The binder covers a helical face of alanine acetyltransferase from Pseudoalteromonas, where cysteine and methionine side chains lie among charged and polar ones, and reaches onto neighboring loops and strands. All structures and outcomes here are computed predictions, not laboratory measurements.

Target sequence: MEFATERLVIRPIRHRDSNQLLHLLNLPQVKAYNDYGDSLTDIDLKCMIQMDIERFYERVGGRFCLVCKQSNLIIGCIGFYREDGDIDGIYLGYELAPEHWGNGIMYEALNHLLKQKKQLPFSGTTVLARVSPENQRSLRLLVRLGFGYVSEGLYRLVL

Starting minibinder, 65 residues: DDDDYELDYKKVYVDINGKRYRVMIFLIRNKKTGKKELINVYGYRRISRKEQKELLEIAKKLEKR

Predicted structure:
Amino acid sequence: MEFATERLVIRPIRHRDSNQLLHLLNLPQVKAYNDYGDSLTDIDLKCMIQMDIERFYERVGGRFCLVCKQSNLIIGCIGFYREDGDIDGIYLGYELAPEHWGNGIMYEALNHLLKQKKQLPFSGTTVLARVSPENQRSLRLLVRLGFGYVSEGLYRLVL
Amino acid sequence: DDDDYELDYKKVYVDINGKRYRVMIFLIRNKKTGKKELINVYGYRRISRKEQKELLEIAKKLEKR
């Protein structure tokens, strides 16, 4: 399950990605918006990656990495997370290295990935995103992708 | 050392304050002795740090049984 865009390869996360993801997720600007709390450790990443592998296997989501074609480095990720008991809706999360902000990278990735409906690692048609009102970059991205407002901090796209 | 230890996991349901969480409990197994020690708990949905701490404490109690 691998996708390619103009600038990116988008593929499921795997254990060999652990060190690059640890670095990405511990960048201060990236940590400011994550909900993991303290800095992540090597063991945290091993557990998180195993969790994503199980999500893919069960078809209840999982995390994709964004590999820059030019550098062959992981520069971001896109995750899908099923809430317990939900058969249609799935939550979207994403991170991008700060040096790649403002260049349409995440739009390019999400626009392509969300069009792959049948190849996505989950059932159902509803994608949900929680975003704080102060995160204007994410809000503009979600609107551009066609997400609609549901309630404060919650947006929805029907695939 | 890492060669003497293996990451293991299992999937369980945990109830906290009327909410049911499907979680993975992660353990480190000593390859020589077979002893397991719980190290992390992660939910299938994203959970808060407070929820994570609560789940971890519950998982520790379950593993002692």
């Amino acid at each position: 399950m691998e996708f390619a865009t103009e600038r990116l390869v988008i593929r499921p996360i795997r254990h060999r990605d652990s060190n690059q993801l640890l670095h990405l997720l511990n960048l201060p600007q990236v940590k400011a918006y994550n909900d993991y709390g303290d800095s992540l450790t090597d063991i945290d990443l091993k557990c998180m990656i195993q969790m994503d592998i199980e999500r893919f296997y069960e078809r209840v989501g999982g995390r994709f990495c964004l590999v820059c074609k030019q550098s062959n480095l992981i520069i971001g990720c896109i995750g899908f997370y099923r809430e317990d008991g939900d058969i249609d809706g799935i939550y979207l999360g994403y991170e991008l290295a700060p040096e790649h902000w403002g260049n349409g990278i995440m739009y390019e990735a999400l626009n392509h990935l969300l069009k792959q409906k049948k190849q996505l690692p989950f059932s159902g048609t509803t994608v949900l995103a929680r975003v704080s009102p102060e995160n204007q970059r994410s809000l503009r991205l979600l609107v551009r992708l066609g997400f609609g407002y549901v309630s404060e901090g919650l947006y929805r796209l029907v695939l | 050392d890492d060669d003497d230890y293996e990451l293991d996991y299992k999937k369980v349901y945990v109830d906290i304050n009327g909410k049911r969480y499907r979680v993975m409990i992660f353990l480190i197994r000593n390859k020589k002795t077979g002893k397991k020690e719980l190290i992390n708990v992660y939910g299938y949905r994203r959970i808060s740090r407070k929820e994570q701490k609560e789940l971890l404490e519950i998982a520790k109690k379950l593993e002692k049984r």

Each candidate mutates the running best, initially this starting design.

## Candidate 1

Problem: What happens with R22M in the binder's second strand and N40I in its third?

Solution: The pair is inferior by the score and is discarded. Binder Arg22 originally forms a salt bridge with target Glu58, and binder Asn40 hydrogen-bonds to target Asp44. Hydrophobic replacements cannot supply those bonds, a plausible cost, but no reliable binding pose emerges.

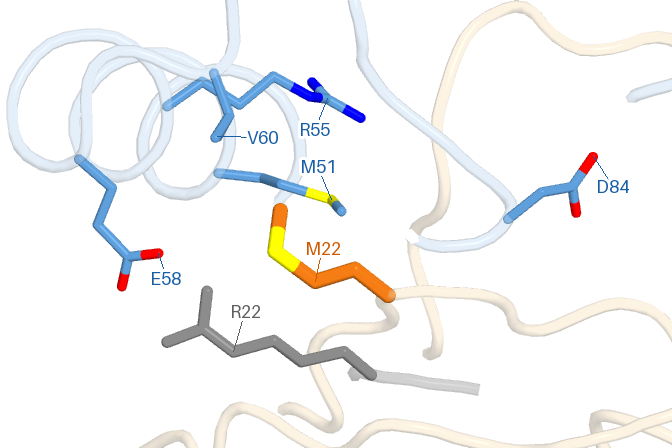
R22M near target Arg55, Glu58 and Asp84, with the old side chain gray, the new one orange and target residues blue. Throughout, dashed lines are the polar contacts of just the one model drawn; the text follows the consensus of the predictions, so the two can differ.

## Candidate 2

Problem: How does Y44R fare, in the loop after the binder's third strand?

Solution: It is predicted to impair binding greatly. Binder Tyr44 lies against target Met51, Arg55, Glu58 and Val60 and hydrogen-bonds to Glu58. With arginine, the binder's placement becomes uncertain, suggesting that this partly hydrophobic patch suits tyrosine's shape and hydroxyl. Tyrosine stays.

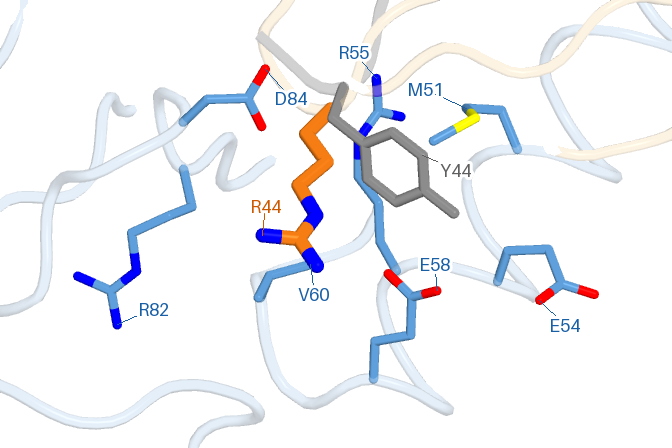
Y44R beside target Met51, Arg55, Glu58 and Val60.

## Candidate 3

Problem: What follows from F26I in the second strand and R46M in the loop?

Solution: This candidate is far inferior by the score and is dropped. In the running best, binder Phe26 covers target Cys47 and Gln50, while binder Arg46 rests on target Tyr81. The mutant cannot be confidently positioned, and neither mutation can be singled out.

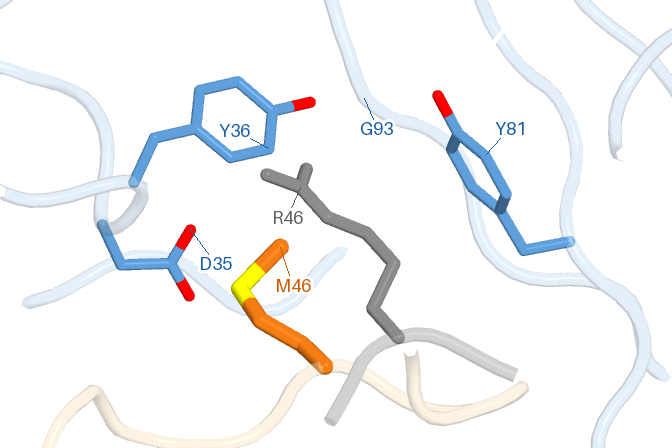
R46M near target Asp35, Tyr36 and Tyr81.

## Candidate 4

Problem: What does the loop mutation R45K do?

Solution: Predicted binding is about the same. Lysine preserves arginine's positive charge and its contact with target Glu83. The starting design remains the running best.

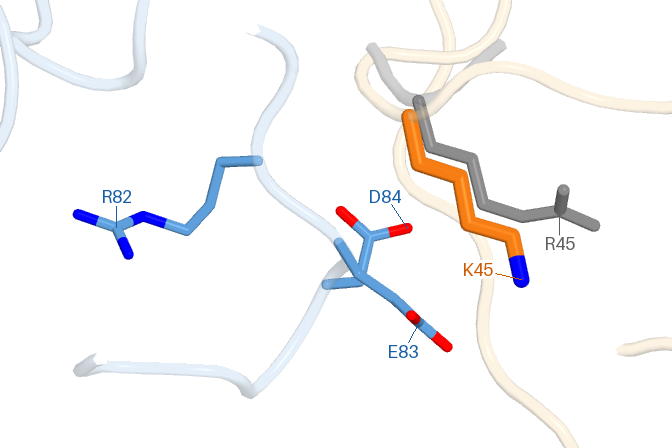
R45K beside target Arg82, Glu83 and Asp84.

## Candidate 5

Problem: How does Y9R in the first strand compare?

Solution: It is roughly level by the score and is not kept. Binder Tyr9's hydrogen bond to target Glu54 becomes a salt bridge, but packing against Glu54 is reduced, and binder Tyr44 loses packing on target Arg55 and Val60. Gains and losses may cancel.

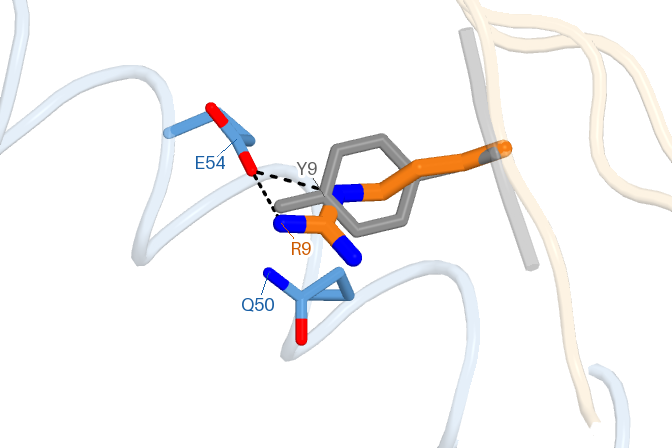
Y9R with target Gln50 and Glu54.

## Candidate 6

Problem: What comes of R45A in the loop plus R49Y in the binder's helix?

Solution: Together they are predicted to improve binding, and both enter the running best. Binder Ala45 still touches target Glu83. Binder Tyr49 gives up arginine's salt bridge to target Asp38, but extends its packing from target Gly37 to Asp35 and Tyr36, adding a backbone hydrogen bond to Asp35. A broad ring may suit this target loop, though neither mutation is tested alone.

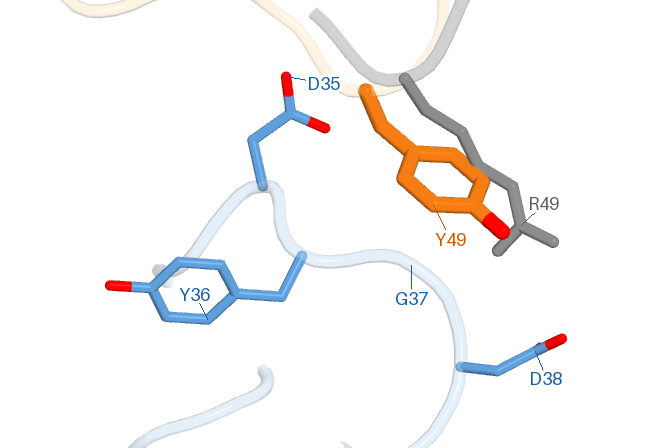
R49Y beside target Asp35, Tyr36, Gly37 and Asp38.

## Candidate 7

Problem: How do L7Y and F26S, in the first and second strands, perform?

Solution: The pair is predicted to impair binding and is left behind. Binder residue 7 shifts from target Cys47 to Ile43. Binder Ser26 only grazes those residues, whereas phenylalanine covers target Cys47 and Gln50. Binder Tyr9 also loses hydrogen bonds, and new contacts elsewhere apparently fail to compensate.

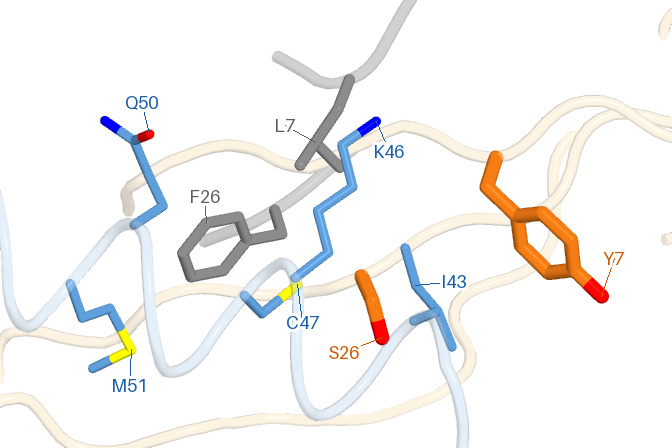
F26S and L7Y near target Ile43, Cys47 and Gln50.

## Candidate 8

Problem: What is the effect of strand mutation F26V with loop mutation R46T?

Solution: The result is far inferior by the score, so the running best stands. Short, branched side chains may fail to reach target Cys47, Gln50 and Tyr81 as the originals do, but there is no trustworthy pose to confirm this.

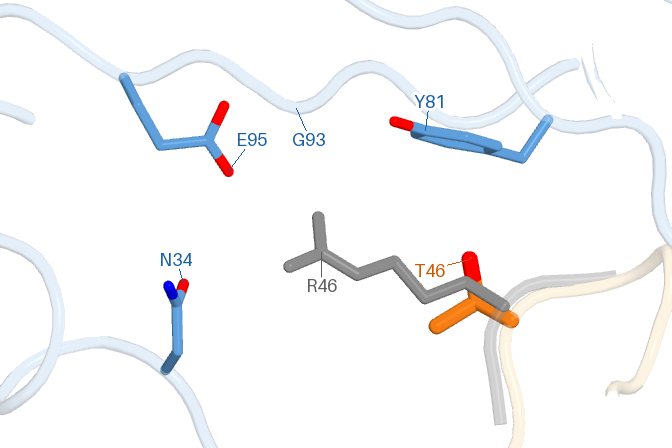
R46T near target Tyr81, Gly93 and Glu95.

## Candidate 9

Problem: Where do Y42E in the third strand and R46H in the loop leave the design?

Solution: Predicted binding hardly changes, and neither is adopted. Binder Glu42 keeps tyrosine's contacts with target Cys47, Met48 and Met51, and binder His46 stays against target Tyr81. Some contacts elsewhere disappear, but binder position 42 apparently needs no ring.

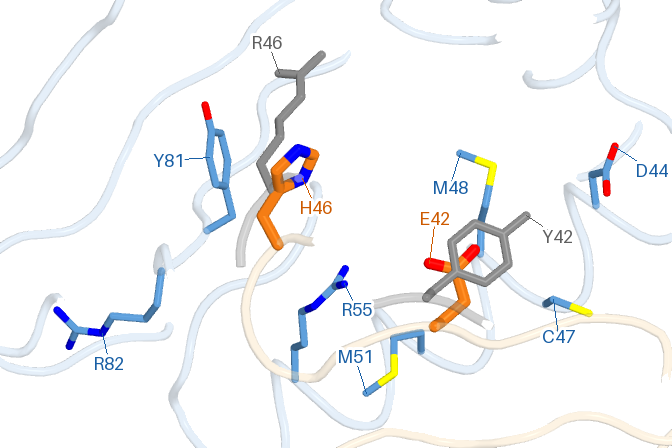
Y42E and R46H with target Cys47, Met48, Met51 and Tyr81.

## Candidate 10

Problem: What happens when the loop receives Y44W and R46Y?

Solution: They are predicted to impair binding and are discarded. Binder Trp44 retains contact with target Met51 and Glu58 but loses Arg55 and Val60. Binder Tyr46 exchanges packing on target Tyr81 for a hydrogen bond to target Asp35. Either change could be responsible.

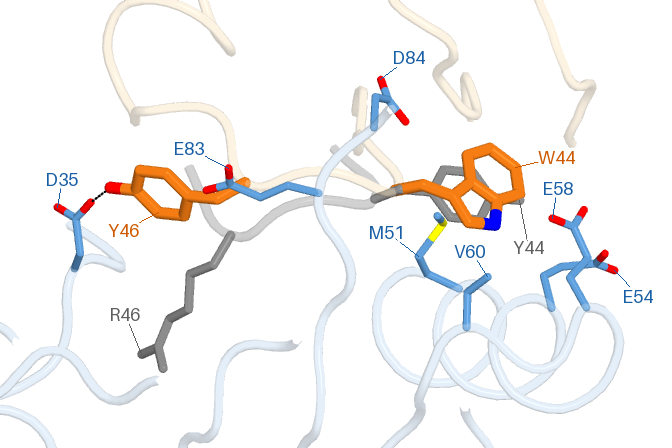
Y44W and R46Y near target Asp35, Met51, Glu58 and Val60.

## Candidate 11

Problem: How does I47K, further along that loop, fare?

Solution: It is inferior by the score, so isoleucine stays. Binder Ile47 only brushes target Asp35, and lysine finds no lasting partner. Hydrogen bonding between binder Tyr49 and that aspartate shifts, but the contacts do not clearly explain the result.

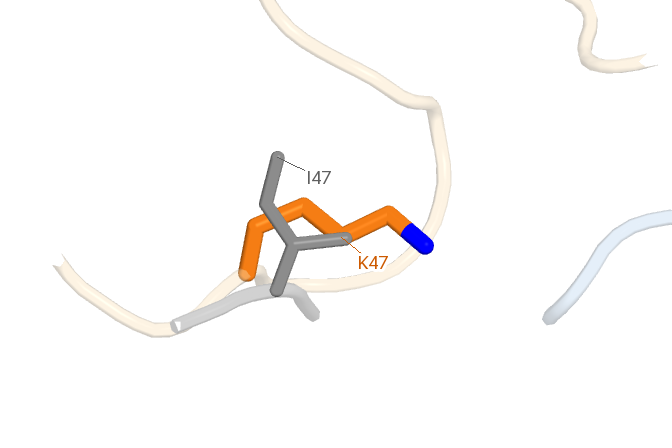
I47K, with no target residue close enough to draw.

## Candidate 12

Problem: What do the strand mutations F26M and Y42N bring?

Solution: This pair is predicted to impair binding and is not retained. Binder Met26 keeps target Cys47 but trades Gln50 for Ile43. Binder Asn42 reaches only target Met51, losing Cys47 and Met48. Asparagine may be too short, although the effects cannot be separated.

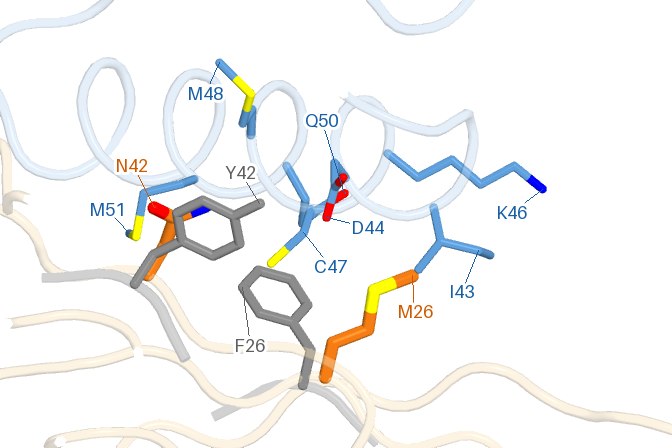
Y42N and F26M beside target Ile43, Cys47, Met48 and Met51.

## Candidate 13

Problem: How does Y42Q in the third strand compare?

Solution: It is far superior by the score and joins the running best. Like tyrosine, binder Gln42 lies against target Cys47, Met48 and Met51. Binder Tyr49 gains a backbone-to-backbone hydrogen bond with target Asp35, while some other contacts vanish. Glutamine may benefit from being longer than asparagine, slimmer than tyrosine and, unlike glutamate, uncharged near target Asp44. The contacts alone do not explain so large a gain.

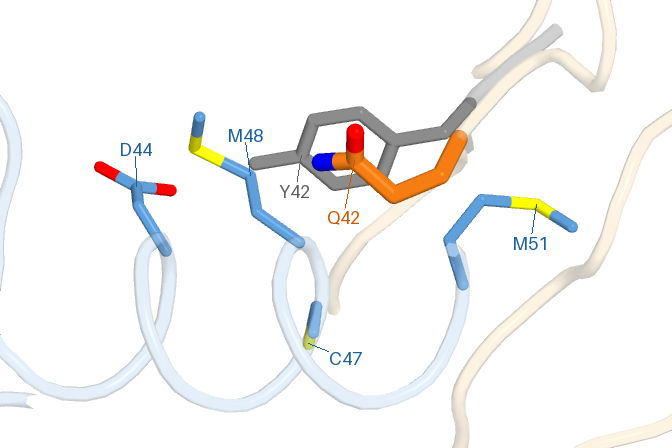
Y42Q with target Asp44, Cys47, Met48 and Met51.

## Candidate 14

Problem: What does M24L do in the second strand?

Solution: The candidate is comparable by the score, and methionine stays. Both hydrophobic side chains cover target Met51 and Glu54. Binder Ala45 and Tyr49 lose backbone-to-backbone hydrogen bonds with the target, without evident cost.

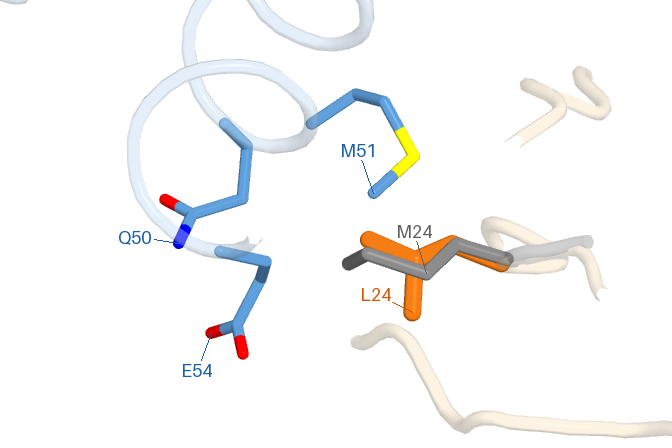
M24L beside target Gln50, Met51 and Glu54.

## Candidate 15

Problem: What follows from D3E, near the binder's amino terminus?

Solution: Predicted binding is essentially unchanged, probably because neither acidic side chain steadily engages the target. The mutation is not carried forward.

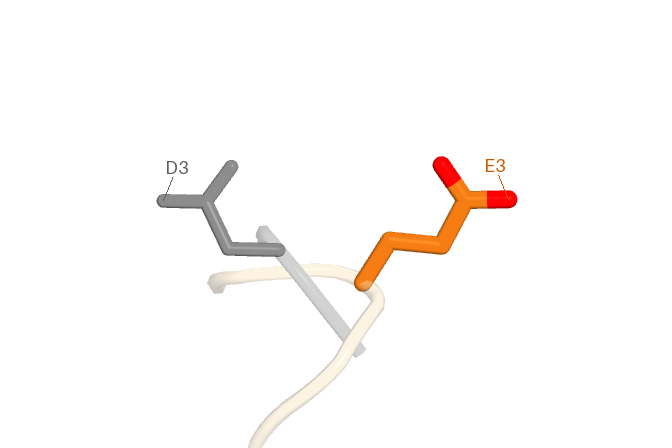
D3E, with no target residue near enough to show.

## Candidate 16

Problem: How does F26L in the second strand perform?

Solution: It is predicted to impair binding severely and is rejected. Binder Leu26 touches target Cys47 but, unlike phenylalanine, misses Gln50, which also loses its hydrogen bond with binder Tyr9. This single mutation suggests that hydrophobicity alone cannot replace the ring's broad surface.

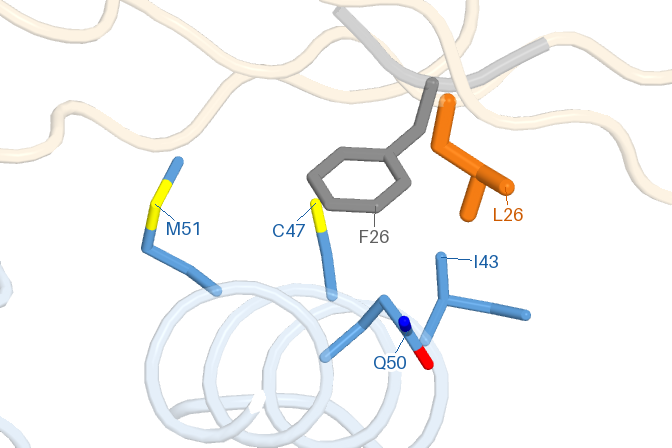
F26L near target Ile43, Cys47, Gln50 and Met51.

## What the predictions favor

The overall best is candidate 13, carrying Y42Q, R45A and R49Y. It is far superior to the start by the score, with a confidently predicted interface.

Final sequence: DDDDYELDYKKVYVDINGKRYRVMIFLIRNKKTGKKELINVQGYARISYKEQKELLEIAKKLEKR

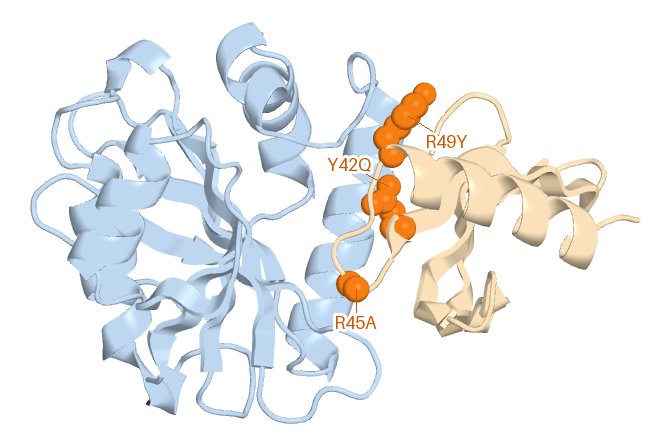
The final complex, with the target pale blue, the binder pale orange and side chains that differ from the start as orange spheres.

Against the target's helical face, the predictions favor binder Phe26 over target Cys47 and Gln50, binder Tyr44 over target Met51, Glu58 and Val60, and neutral binder Gln42 along target Cys47, Met48 and Met51. Binder Tyr49, introduced alongside Ala45, extends the interface across the target loop at Asp35.

Polar contacts surround these: binder Lys11 and Arg22 pair with target Glu58, binder Arg46 with target Glu95, and binder Asn40 with target Asp44, though their individual importance is untested. Binder position 24 accepts methionine or leucine, and positions 3, 9 and 45 tolerate the changes tried.

The predictions argue against replacing binder Phe26 or Tyr44, putting lysine at position 47, or making positions 22 and 40 hydrophobic together.